# Mutating a nanobody against a YopX domain protein

The target is a YopX protein domain-containing protein from Bacteroidota.

Target sequence: MGNPERRFRLRQDHEIVGYMRKLSERMVLFSKDGFWWRGYKPEYNEVDEFIGIRDCNNRYIYEWDILYFKVDPDGPYEEGVILWEGNQQVFGIKAIRHDSFFPLELEGISLFNPRELRVFSHLWLNPELKRQLGVQD

Starting nanobody, numbered sequentially rather than by an antibody scheme: QLQLVESGGGLVQAGGSMRLSCAASGSVSGSIMGWHRQAPGKQRELVAAIIGGRKAYDDSVKGRFTISRDNTKNTVYLQMNSLKVEDTAVYYCARNFLRGSPDSYWGQGTQVTVSS

Modelled complex:
Amino acid sequence: MGNPERRFRLRQDHEIVGYMRKLSERMVLFSKDGFWWRGYKPEYNEVDEFIGIRDCNNRYIYEWDILYFKVDPDGPYEEGVILWEGNQQVFGIKAIRHDSFFPLELEGISLFNPRELRVFSHLWLNPELKRQLGVQD
Amino acid sequence: QLQLVESGGGLVQAGGSMRLSCAASGSVSGSIMGWHRQAPGKQRELVAAIIGGRKAYDDSVKGRFTISRDNTKNTVYLQMNSLKVEDTAVYYCARNFLRGSPDSYWGQGTQVTVSS
């Protein structure tokens, strides 16, 4: 069994309203900032899943986050969006500038060092990018 | 229909080196390409993978094996150094081998035998 705890970013539509940790089916913790876990449940209708890794600044990386990454380890940084790829059942980075998808893992083997990833935004602050990617509400 | 043909396998003494090649009948640019191996009585396992400029290796081969790709020749390579008896297996080249991939292709495999 992997990590029994699941962590989520909570949204009311496109507004981040808090965070949730599911420690079991019956033990759920809430936080306003993702760090202090004594809050009460906010009103929310959507969740973004924590992908299991933290970036170079120790920020939790969530589904739909926008980050800097390198397509080639020796190349420049580029922007990418964290997506779940349902057919392959894997989280990965969708490059913004070209039609490429990079799984974060290949059969349990990591493709990226977390220290080379840096979150700087998320899709819900970027409606034009959301439209370009064909993401539905 | 994409075809993948492995070559370069054979018999080698422990401590030796060998280079495997995987010639594709079409473009492999932008694809996940990988080398898997299957030792006798064991399940097939991923050894190394490449997508774009990114490479991933199983811990058992890190520092000894190098995957590379030449997109102009539609060929993927596995350079294997410091070979061990436990590296003995049939090595398979694969394209887009993740579960659910619609264009998953596998080669027929090439035998690598490392003698002590």

All structures and effects described here come from computation, and none was measured by experiment.

1. The first design puts R54H into CDR2 of the starting nanobody, our initial template. Arg54 forms a salt bridge with target Glu116, hydrogen-bonds to the Lys70 backbone and lies against Pro73, Leu111 and Phe112. Predicted affinity decreases sharply. No reliable binding pose emerges, plausibly because histidine is too short and too seldom charged to pair with Glu116.

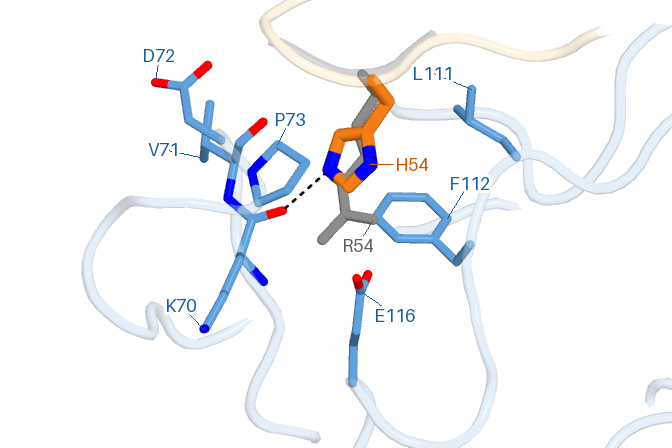
R54H, with the old side chain in gray, the new one in orange and target residues, including Lys70, Phe112 and Glu116, in blue. Only one of the repeated predictions is pictured each time, with dashes for its possible hydrogen bonds; some don't hold up in repeat predictions, and the text doesn't count them.

2. K55M+A56M changes the next two CDR2 residues. Lys55 only grazes target Leu111, while Ala56 rests against it. This design is far inferior by the score, and its placement on the target is uncertain. Methionine may be too large for the alanine's space, though the two mutations cannot be judged separately.

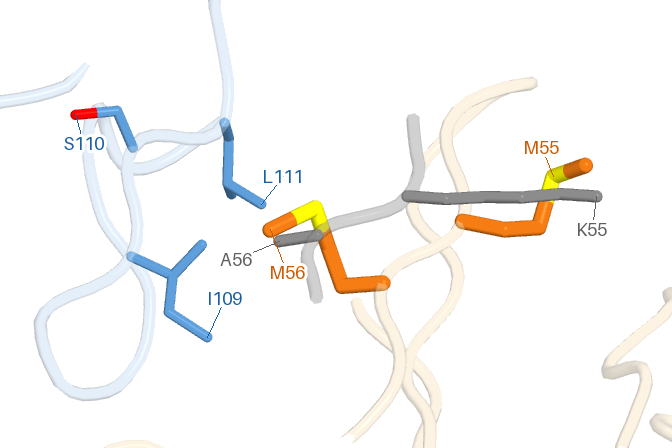
K55M+A56M beside target Ile109, Ser110 and Leu111.

3. R54W swaps the arginine that reaches past target Leu111 and Phe112 to Glu116 for a broad aromatic ring. The modelled interaction gets much weaker, with no dependable pose. Tryptophan offers plenty of nonpolar surface, but it cannot form a salt bridge and may not fit where a flexible chain does.

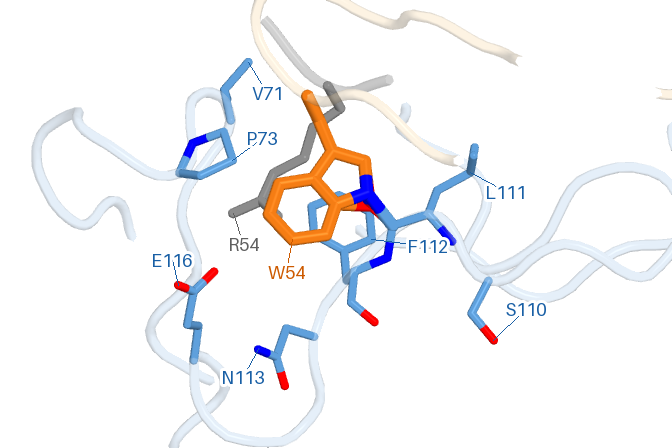
R54W among target residues including Val71, Pro73, Phe112 and Glu116.

4. R54K replaces the same arginine, the partner of target Glu116 and the Lys70 backbone, with lysine. Predicted affinity increases, and this design becomes the template. Lys54 keeps the salt bridge and the Lys70 hydrogen bond, adds a bond to the Leu111 backbone, and nestles among Val71, Phe102, Leu111 and Phe112. Nearby, target Pro103 trades contact with binder Ile32 and Leu98 for Ile51. The slimmer lysine probably fits these nonpolar surroundings better while still delivering a positive charge.

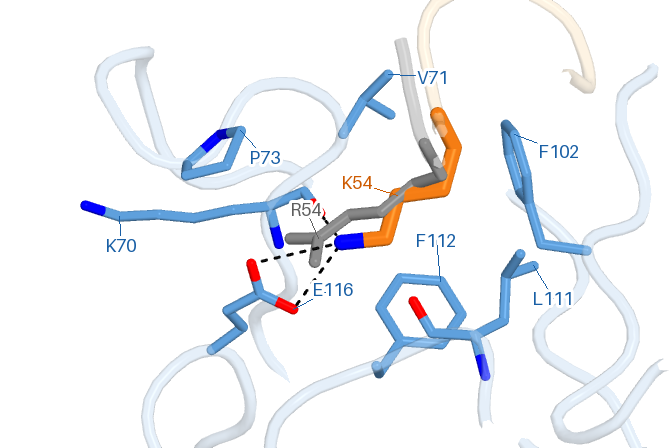
R54K with target Lys70, Val71, Phe102, Leu111, Phe112 and Glu116.

5. D58N removes the charge from a CDR2 aspartate that just brushes target Ile109. The score is essentially unchanged, so the template keeps Asp58. Asn58 sits more closely against Ile109, but neither that contact nor the charge seems to matter much.

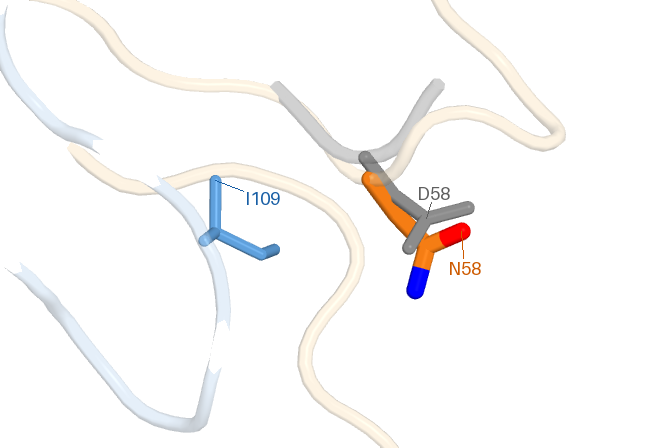
D58N next to target Ile109.

6. A56M+Y57V enlarges the alanine resting on target Leu111 and shrinks a CDR2 tyrosine that skims Ile109. The result is a large decrease in predicted affinity, and the complex cannot be modelled with confidence. A56M is shared with design 2, which casts suspicion on it, although it has a companion mutation both times.

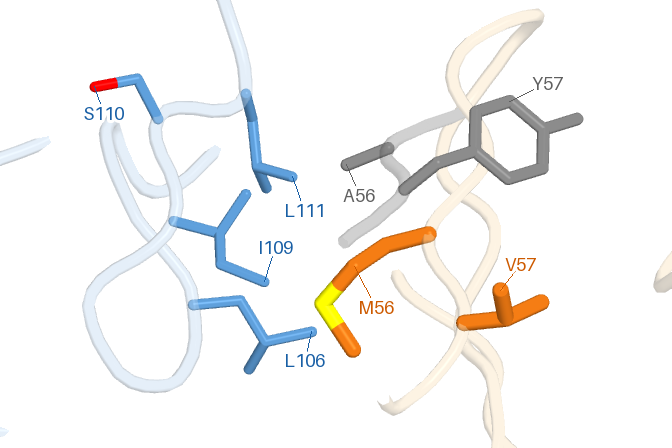
A56M+Y57V with target Leu106, Ile109, Ser110 and Leu111.

7. A56V, on its own, adds two methyl groups to the side chain facing target Leu111. The modelled interaction gets weaker. Val56 still contacts Leu111, while binder Lys54 moves a hydrogen bond from the backbone of target Lys70 to that of Val71. Even modest bulk here may nudge the loop out of position, which would also fit the results with methionine.

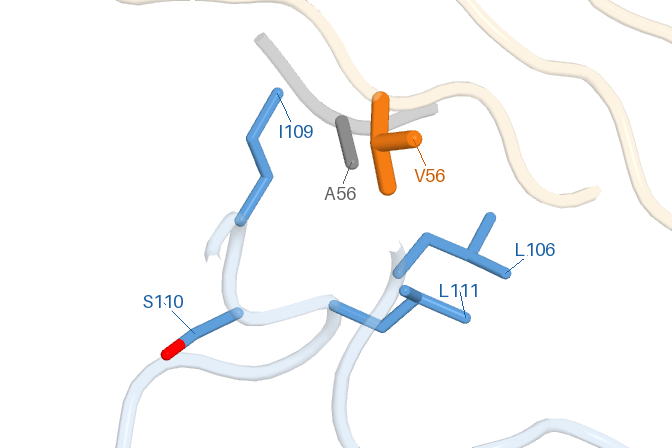
A56V near target Leu106, Ile109, Ser110 and Leu111.

8. K54M+Y57M places methionines at the lysine paired with target Glu116 and at the tyrosine bordering Ile109. By the score, the design is far inferior to the template, and it has no trustworthy pose. Methionine resembles lysine in shape but lacks the amino group behind the salt bridge and backbone hydrogen bonds. That loss is a likely cause, though Y57M may contribute.

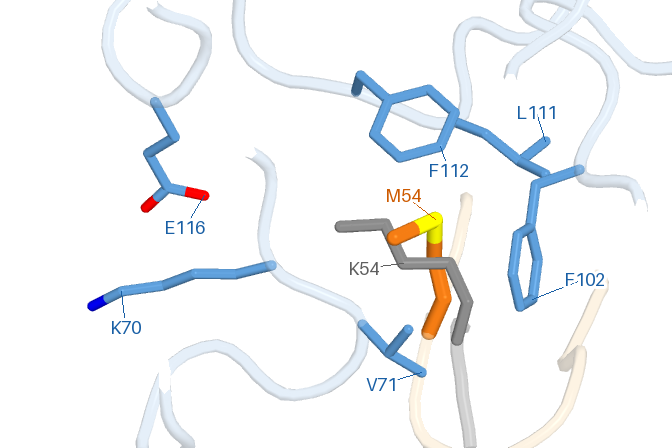
K54M with target residues including Lys70, Phe102, Leu111 and Glu116.

9. Y57W gives a larger ring to the position that lightly touches target Ile109. Predicted affinity decreases. Trp57 makes no more contact than tyrosine did, although binder Asp58 now leans on Ile109. These contacts do not explain the decline.

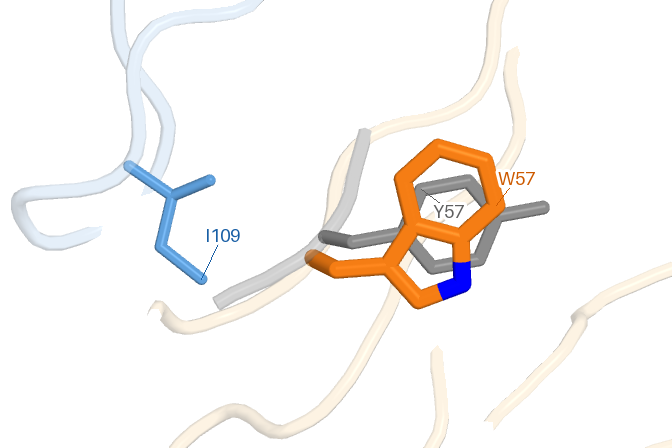
Y57W alongside target Ile109.

10. A49M lengthens a small residue at the start of CDR2 that has only marginal contact with target Leu106. The modelled interaction becomes far weaker, leaving no credible pose to inspect. Perhaps there is no room for methionine, since a residue with little target contact can still be tightly enclosed.

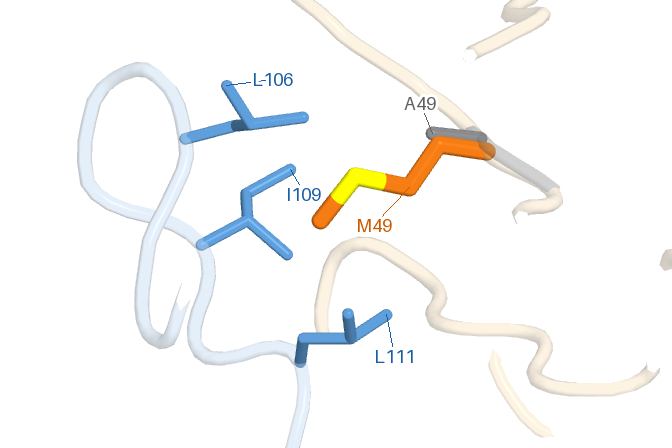
A49M with target Leu106, Ile109 and Leu111.

11. I51L+K55T alters two CDR2 residues. In the template, Ile51 lies against target Phe102, Pro103, Leu106 and Leu111, whereas Lys55 has no consistent partner. Predicted affinity decreases steeply, and the nanobody is not reliably placed. Leucine branches differently from isoleucine and may fit this hydrophobic patch poorly, but an effect of K55T cannot be excluded.

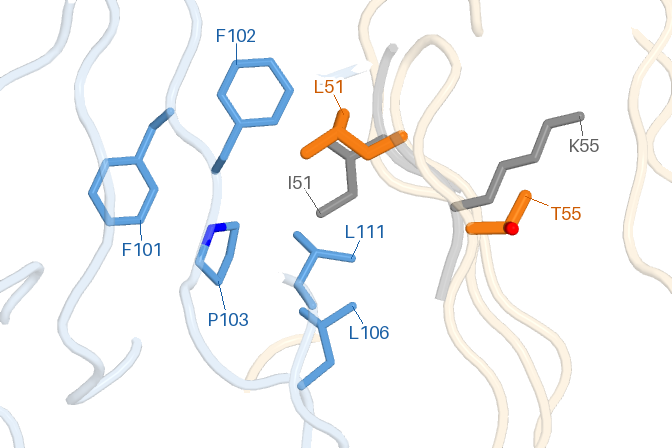
I51L+K55T with target Phe101, Phe102, Pro103, Leu106 and Leu111.

12. R99P changes a CDR3 arginine that makes only glancing contact with target Asn87. The design is far superior by the score and becomes the template, now carrying R54K+R99P. Pro99 merely brushes Asn87 and Gln88, so direct contacts do not account for the gain. Proline restricts backbone motion and may hold CDR3 in a shape suited to the target, or removing the arginine may itself help.

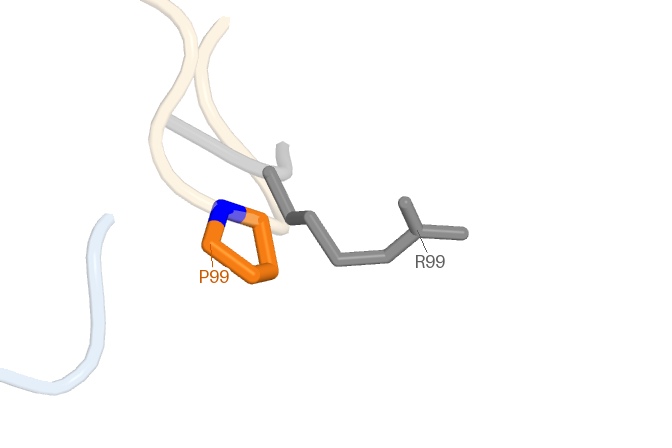
R99P, with no target residue close enough to be drawn.

13. G53A adds a methyl group to a CDR2 glycine that, in the template, scarcely reaches target Val71. Predicted affinity stays about level, and the mutation is not kept. Ala53 has the same faint contact, so the methyl appears to be tolerated without adding anything.

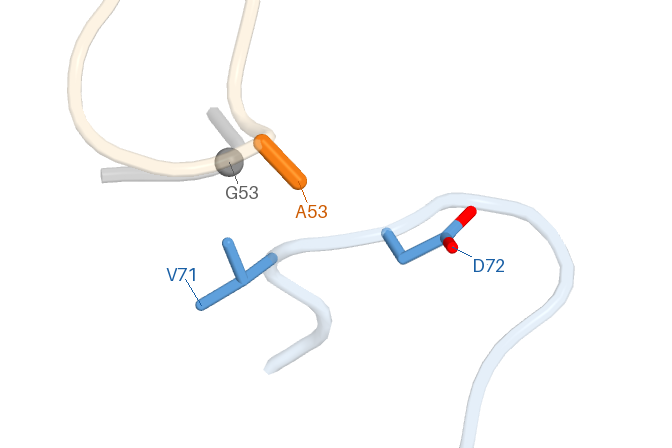
G53A beside target Val71 and Asp72.

14. G52L+G53A replaces two adjacent CDR2 glycines: Gly52, which has no lasting contact with the target, and Gly53, at the edge of target Val71. The modelled interaction gets stronger, and both mutations join the template. Leu52 settles against Phe102 and Ala53 against Asp72, while binder Ile51 loses contact with Pro103 and Lys54 loses its hydrogen bond to Lys70. Because G53A alone is neutral, the gain probably comes from leucine covering the phenylalanine ring, either independently or with help from the alanine.

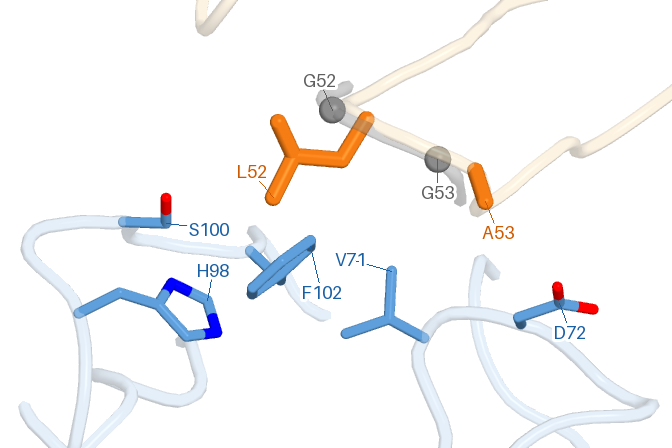
G52L+G53A with target Val71, Asp72, His98, Ser100 and Phe102.

15. Y57F removes the hydroxyl from the tyrosine that skims target Ile109. The design is neither superior nor inferior by the score, and the template keeps Tyr57. Phe57 touches Ile109 just as lightly, suggesting that the hydroxyl contributes little.

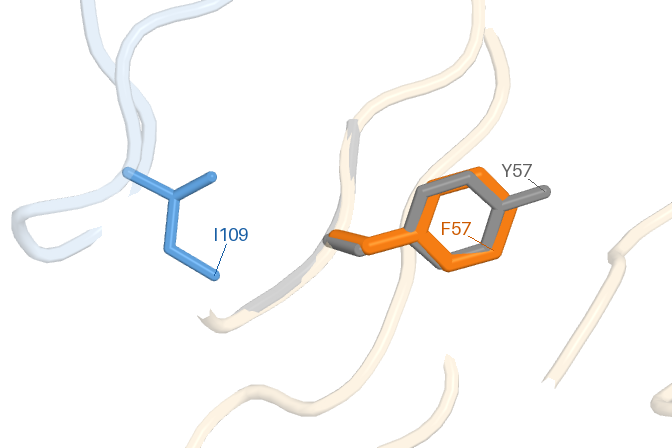
Y57F next to target Ile109.

The best design overall is design 14, which carries G52L+G53A+R54K+R99P. It is far superior to the starting nanobody by the score, and its interface is predicted with confidence.

Its sequence: QLQLVESGGGLVQAGGSMRLSCAASGSVSGSIMGWHRQAPGKQRELVAAIILAKKAYDDSVKGRFTISRDNTKNTVYLQMNSLKVEDTAVYYCARNFLPGSPDSYWGQGTQVTVSS

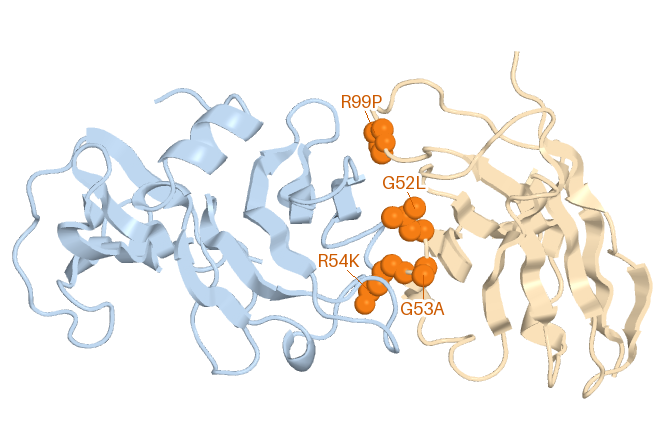
The whole final complex, with the target in pale blue, the nanobody in pale orange and the side chains that differ from the start as orange spheres.

What does this target want from a binder? The predictions favor a slender, positively charged side chain at binder position 54, with lysine ahead of arginine. It lies among target Val71, Phe102, Leu111 and Phe112 and pairs with Glu116. Around it they favor closely fitted nonpolar residues: Ile51 on target Phe102 and Leu111, Leu52 on Phe102, and a small Ala56 on Leu111. In CDR3, proline is strongly preferred to arginine at position 99, despite hardly contacting the target.

The rest of the modelled interface relies largely on binder residues that are never mutated here. Ile32, Leu46 and Leu98 together cover target Pro103, Leu106 and Ile109. His36 hydrogen-bonds to target Glu107, Phe97 lies against that same glutamate, and Ser101 hydrogen-bonds to target Gln88.

The predictions disfavor histidine or tryptophan at binder position 54, added bulk at 49 or 56, and tryptophan at 57. Methionine at 54 and leucine at 51 are also suspect, though each appears only alongside another mutation. Conservative changes at the rim, such as Y57F and D58N, leave predicted affinity about where it is.